The target was the LPS assembly lipoprotein LptE from Rhodococcus.

Target sequence: MNTYAVDIQAAAAVAPFNVAVTAPEGFDQAVRRALRKLEDNGAHRVLAVRPNPSEYDSHAYEVEVQATAEVEFKDDVFTVTVAAPEGFDQAERRAIRRAVQRAAEWNAENAGANLPHRPESKSEYRVVSIGLTV

Starting minibinder: DFDALAVAKLIVSLGLGVQIQQFRDKRGEPYYILTFNRPLTDDERRRLADFIRENYDYEFTPDGDDPNVYLVRRI

Here is the predicted structure of the unmutated complex.
């Protein structure tokens, strides 16, 4: 049984934000206009598009976005221990999957607690080192 | 590429313990720091260096001034 200690850094938490746009042509236009307003070059992901009509703007939308480009990682390192019979590459994959799963579970357990949301994508975690003692 | 488990088996067969740490350089290429539980004899060092060089085209060289610590990196 090969058990690895995988040292991981999480991305700094990035809060999503809303971009208000008018989009007479609907949801796809709202996304395009929101990203243009941000001068986006692939630097954001869209989380939600919500119609927000009023008596003064029946085609208003709120487009919820989150910055994704050039992820900055926190200095804090945490360790995930995994079994990986196939070696270091498997250990890396398993440790990242577990880190993401733990973050998702924590976010669910702390929903409504007014605590920072932890990142839930694999690209928001990086391996610093992988140790094996034999 | 480098098979750390095959190298670990050779190390254990010599009666040694080792901690193997994998890191990646800026280009994403893996390199390893091996820390042994005791200093290696000249024969042990030579056998490990030859095995690693011949099978993986990696070098096995002392890392810093700790006699138990070695760098394993692609040539």

All structures and binding effects described here were computed from models, not measured.

The first variant carried A8→F, in the binder's first helix, where the alanine only grazed target V134. It ranked worse than the starting design. The complex could no longer be modelled with confidence, so the ring's contacts were unknown, but the space beside V134 may have been too tight for it.

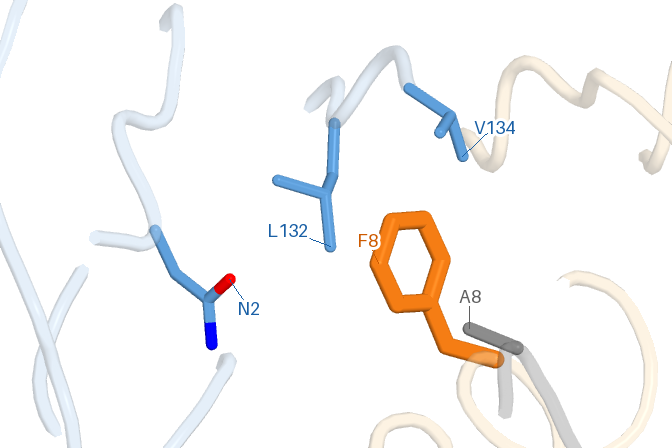
A8→F near target N2, L132 and V134, with the old side chain in gray, the new one in orange and target residues in blue. Throughout, dashed lines are the polar contacts of just the one model drawn; some don't hold up in repeat predictions, and the text doesn't count them.

Q22→K changed a residue of the binder's first strand that rested against target F88 and I130 and shared a backbone hydrogen bond with I130. Predicted binding was essentially unchanged, and the mutation was not kept. Lysine preserved those contacts and added a salt bridge to target D89. Such a pair may earn little more than it costs to strip water from the charges.

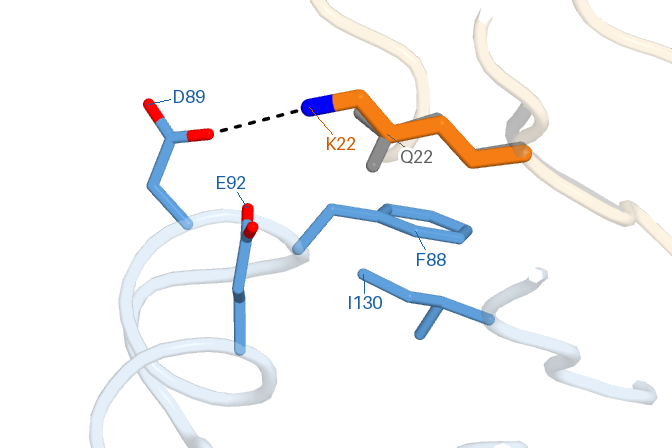
Q22→K with target F88, D89, E92 and I130.

In the same strand, V18→F replaced a valine whose contact was a backbone hydrogen bond with target V134. This mutation was predicted to impair binding. No reliable binding mode emerged. Since a backbone bond needs no particular side chain, the likelier problem was finding room for the ring.

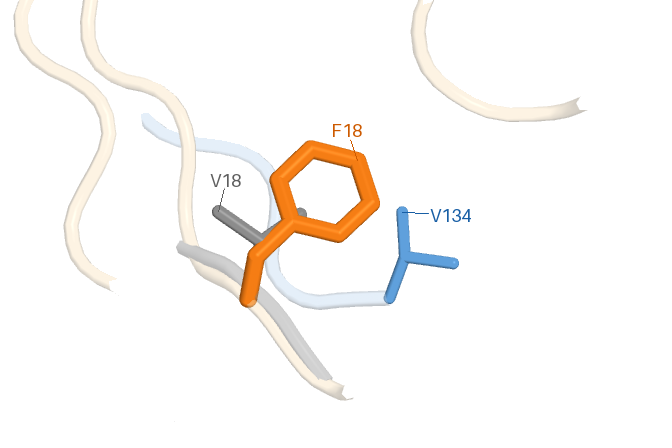
V18→F beside target V134.

A8→Y returned to the helix alanine that lay at the edge of contact with target V134. The variant ranked far worse than the parent, which was still the starting design. Its placement on the target was uncertain. Both aromatics tried here lost ground, which suggested a size limit, and tyrosine may also have had trouble satisfying its hydroxyl group.

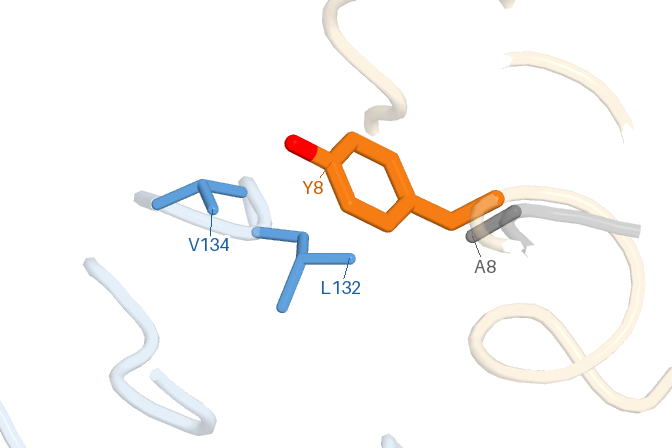
A8→Y near target L132 and V134.

I20→W altered a binder strand residue that both leaned on target F88 and hydrogen-bonded through its backbone to target L132. It ranked worse. The model gave no dependable arrangement of the two chains. Tryptophan is hydrophobic like isoleucine, but its broad, rigid ring probably fitted poorly between the paired strands and the target helix bearing F88.

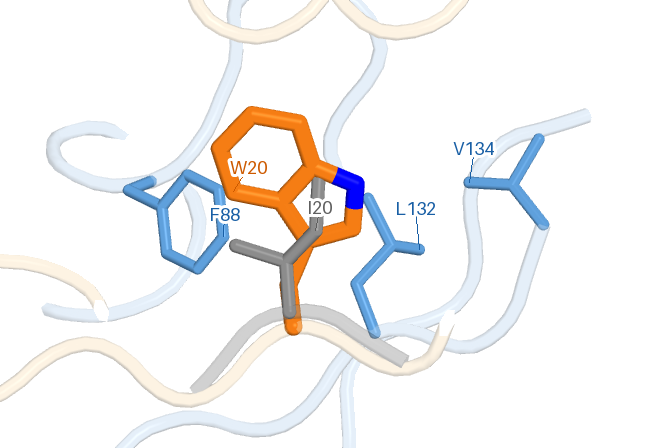
I20→W with target F88, L132 and V134.

Next came Q22→R, at the binder glutamine that touched target F88 and I130. It was predicted to improve binding and became the parent. Arginine gave up the packing against I130 but kept the backbone bond to it and the F88 contact, while forming salt bridges with both D89 and E92 on the target helix. Its long reach and broad guanidinium group probably let it serve this acidic pair better than lysine, which had bridged only to D89.

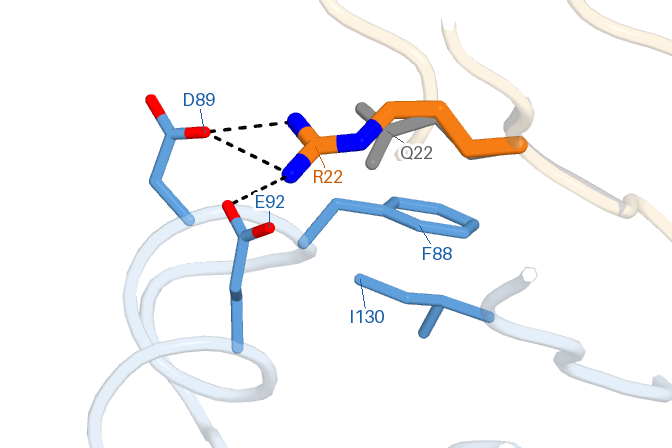
Q22→R with target F88, D89, E92 and I130.

One position earlier in the binder strand, Q21→K replaced a glutamine that brushed target I130 and G131. This variant ranked better and was carried forward. Lysine came within marginal reach of target D7 and S129 as well, although it formed no firm contact at this stage. Attraction between its positive charge and D7 was a plausible source of the gain.

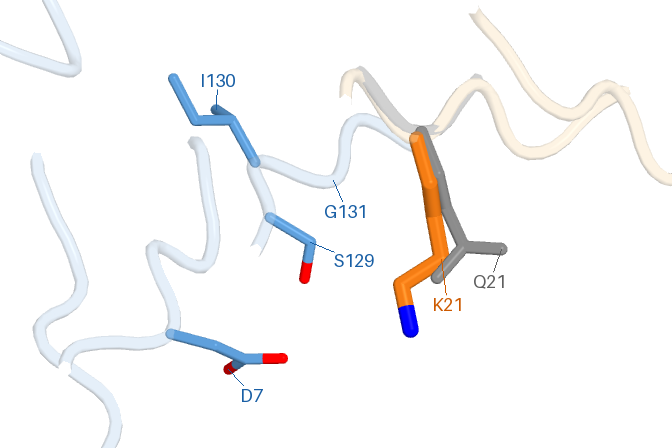
Q21→K with target D7, S129, I130 and G131.

L5→S/I20→N/K21→L changed three binder residues together. In the first helix, L5 skimmed target N2, Y4, L132 and the P85–G87 loop. In the strand, I20 met target F88 and L132, and K21 lay loosely near target D7 and S129–G131. The combination ranked far worse, and no trustworthy complex was obtained. Making two hydrophobic residues polar and removing the charge near D7 could each have contributed, but their effects could not be separated.

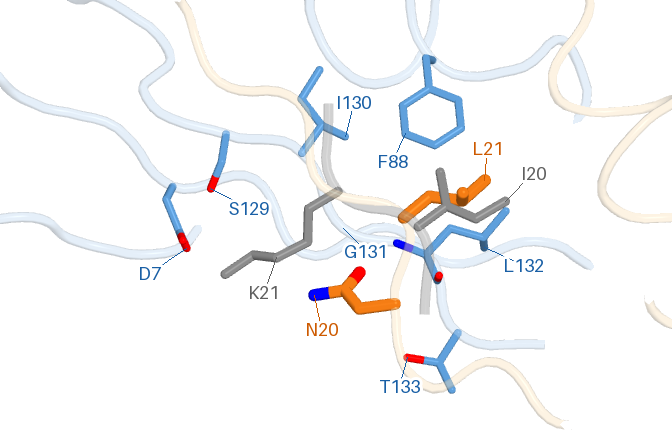
K21→L and I20→N, laid onto the parent's pose, with target D7, F88 and S129–T133.

K21→S shortened the binder lysine that reached toward target D7 and S129–G131. The prediction was for impaired binding. Serine kept only faint contact with I130 and G131, and although binder A8 now settled against target V134, that did not make up the difference. With both glutamine and serine ranking below lysine, a positive charge near D7 looked useful.

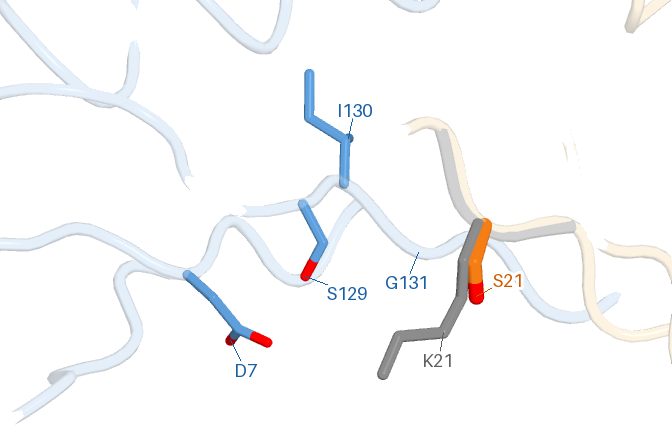
K21→S with target D7, S129, I130 and G131.

R22→S replaced the binder arginine, which in this parent touched target F88 and I130 and bridged to D89 and E92. It ranked far worse. Serine retained the F88 contact and the backbone bond to I130, but lost the salt bridges and the packing against I130. Strand pairing alone apparently could not replace a long side chain reaching the acidic helix.

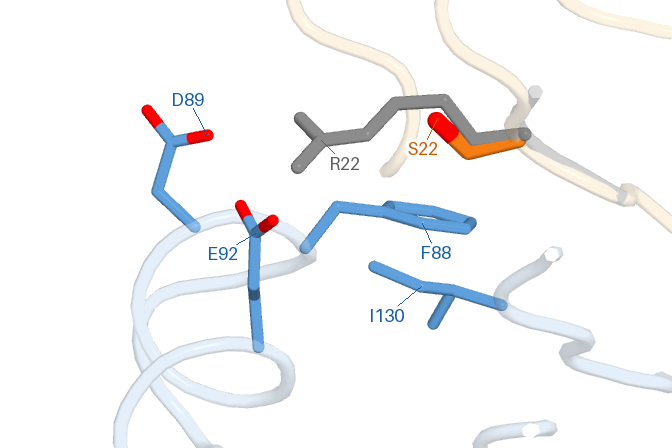
R22→S with target F88, D89, E92 and I130.

V18→A trimmed the binder valine whose backbone paired with target V134. Binding was predicted to improve, and this variant became the parent. The backbone bond survived, and binder A8 now made a definite contact with V134. A smaller residue may have let the binder's helix close in on the end of the target strand, even though valine is usually the better strand former.

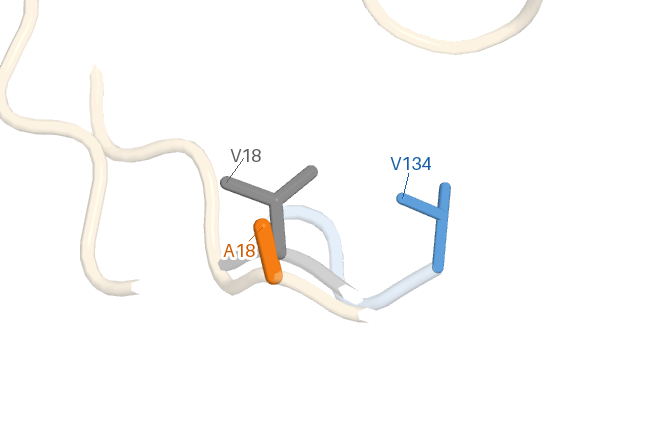
V18→A beside target V134.

R22→M put a long, uncharged side chain in place of the binder arginine that lay against target F88 and paired with D89 and E92. The variant ranked worse. Methionine contacted both F88 and I130 and kept the backbone bond, but could form no salt bridges. Its smaller penalty than serine's suggested that length and packing had some value here, while arginine's charged group added more.

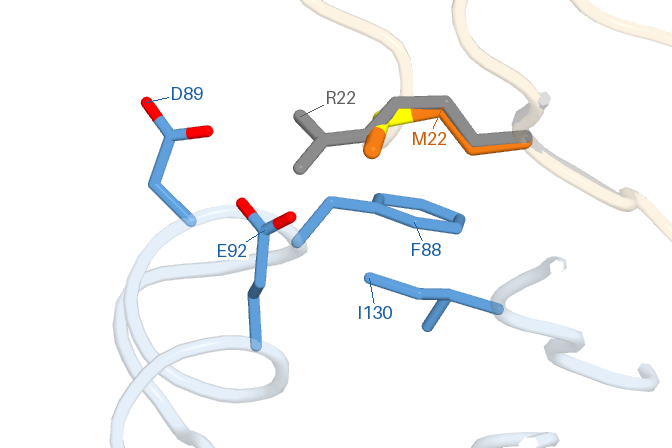
R22→M with target F88, D89, E92 and I130.

A18→F revisited the binder position that hydrogen-bonded through its backbone to target V134. It was predicted to impair binding severely. The bond remained and the ring lay against V134, while binder I20 gained packing with target L132 and binder R22 with target I130. However, binder A8 lost its hold on V134. The added contacts brought no net benefit, perhaps because the ring crowded the helix away. At this position alanine ranked above valine, and valine above phenylalanine.

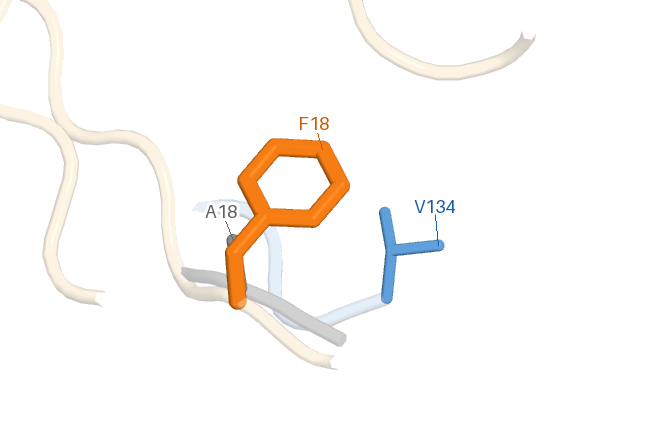
A18→F beside target V134.

L5→I/A18→V/K21→F combined changes to the binder leucine that skimmed the target's N-terminus and P85–G87 loop, the alanine paired with target V134, and the lysine that by now formed a salt bridge with target D7. The variant ranked far worse than the parent. Binder I5 had no persistent contact, V18 kept the backbone bond, and F21 lay over target G131 with the salt bridge gone. Binder Q19 gained packing and a hydrogen bond with target T133, but binder V12 lost touch with V134. Earlier single mutations made positions 18 and 21 reasonable suspects, though the loss could not be apportioned.

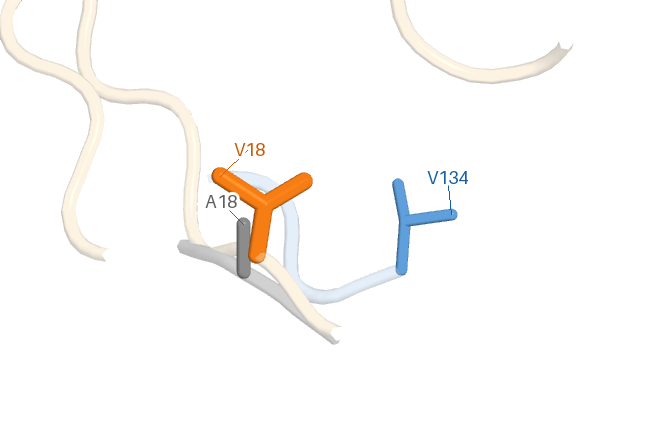
A18→V, one of the three mutations, beside target V134.

V12→I slightly enlarged a residue of the binder's first helix that sat against target V134. It ranked about level with the parent and was not adopted. Isoleucine made the same contact, so the extra methylene seemed to be tolerated without adding anything useful.

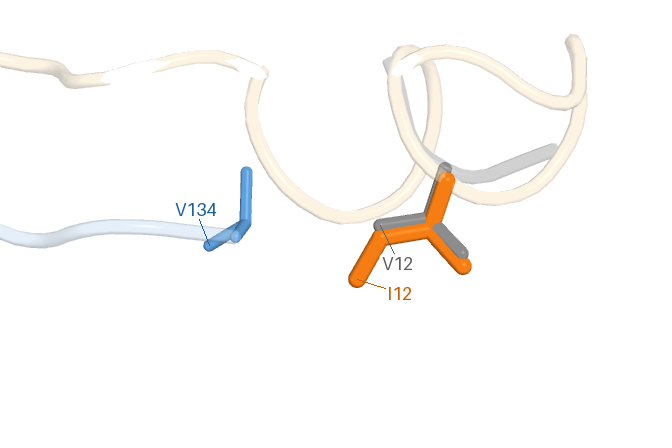
V12→I beside target V134.

E54→D shortened an acidic residue in the binder's second helix that had no lasting contact with the target. Predicted binding stayed much the same, and the parent was retained. Aspartate also stayed clear of the target, consistent with little effect from a charge-preserving swap outside the interface.

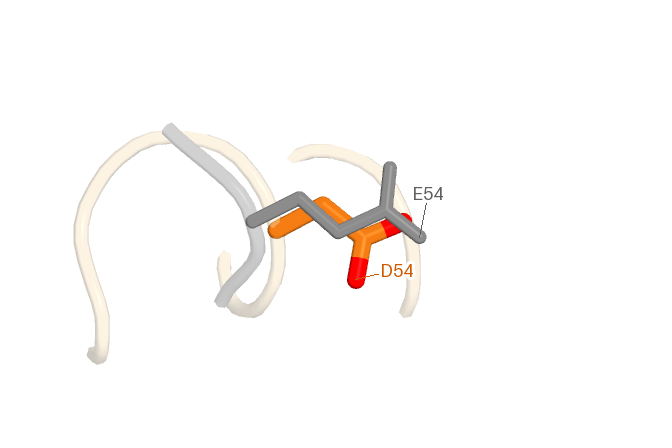
E54→D, with no target residue close enough to be drawn.

In A4→R/Q19→G/R22→I, the affected binder residues were a helix alanine against target F88, a strand glutamine that grazed target L132 and T133, and the arginine bridging to target D89 and E92. A large impairment of binding was predicted. The binder could not be placed with any certainty. Isoleucine could not supply the salt bridges, arginine may have crowded F88, and glycine may have loosened the strand, but none of these mutations was tested alone.

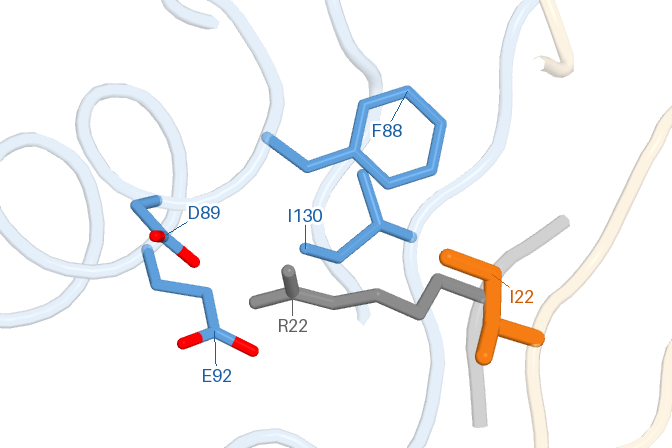
R22→I, one of the three mutations, with target F88, D89, E92 and I130.

K9→R/Q19→L/R45→E changed the binder glutamine lying loosely by target L132 and T133, along with K9 and R45, in the first and second helices, neither of which held a consistent target contact. This variant ranked better and became the parent. Binder L19 settled onto target G131, while R9 and E45 remained out of contact. Glycine leaves a bare patch on a strand that leucine can cover, which made Q19→L an appealing explanation. Still, it was not isolated, and the other two mutations could have acted through the binder's fold or overall charge.

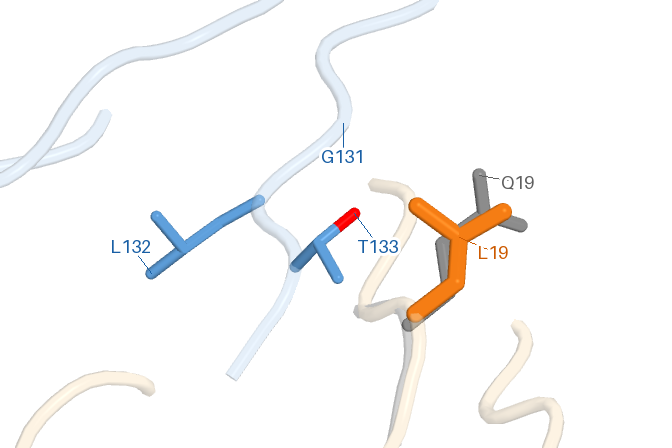
Q19→L, one of the three mutations, with target G131, L132 and T133.

That variant was the best design overall. It carried K9→R/V18→A/Q19→L/Q21→K/Q22→R/R45→E, ranked far better than the starting design, and had a confidently modelled interface.

Final sequence: DFDALAVARLIVSLGLGALIKRFRDKRGEPYYILTFNRPLTDDEERRLADFIRENYDYEFTPDGDDPNVYLVRRI

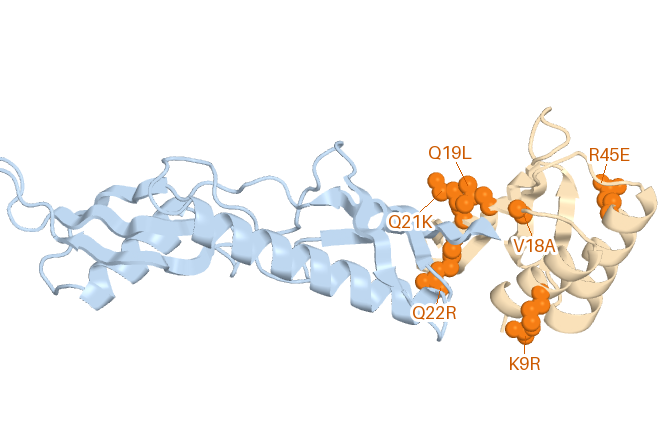
The final complex, with the target in pale blue, the binder in pale orange and the side chains that differ from the start as orange spheres.

The predictions favored a binder that paired a strand with the target's C-terminal strand, using backbone hydrogen bonds from binder positions 18, 20 and 22 to target V134, L132 and I130. Around that pairing they favored compact hydrophobic residues: binder A4 and I20 against target F88, and binder A8 and either valine or isoleucine at 12 against target V134. Alanine was the best residue tried at binder position 18. Binder L19 over target G131 and F23 against target S129 completed the packing, although neither was tested on its own.

Positive charge was favored where it could reach the target's acids. Binder position 22 did best with arginine, which touched target F88 and engaged both D89 and E92, and position 21 did best with lysine, facing target D7. Binder R24 also bridged to D89 and E92 from start to finish, but was never varied.

The predictions argued against aromatic bulk at binder positions 8, 18 and 20, and against trading the basic residues at 21 and 22 for short or uncharged ones. Extra contacts were an unreliable guide, and were best judged by whether the strand pairing, the close fit around target V134 and the salt bridges survived them.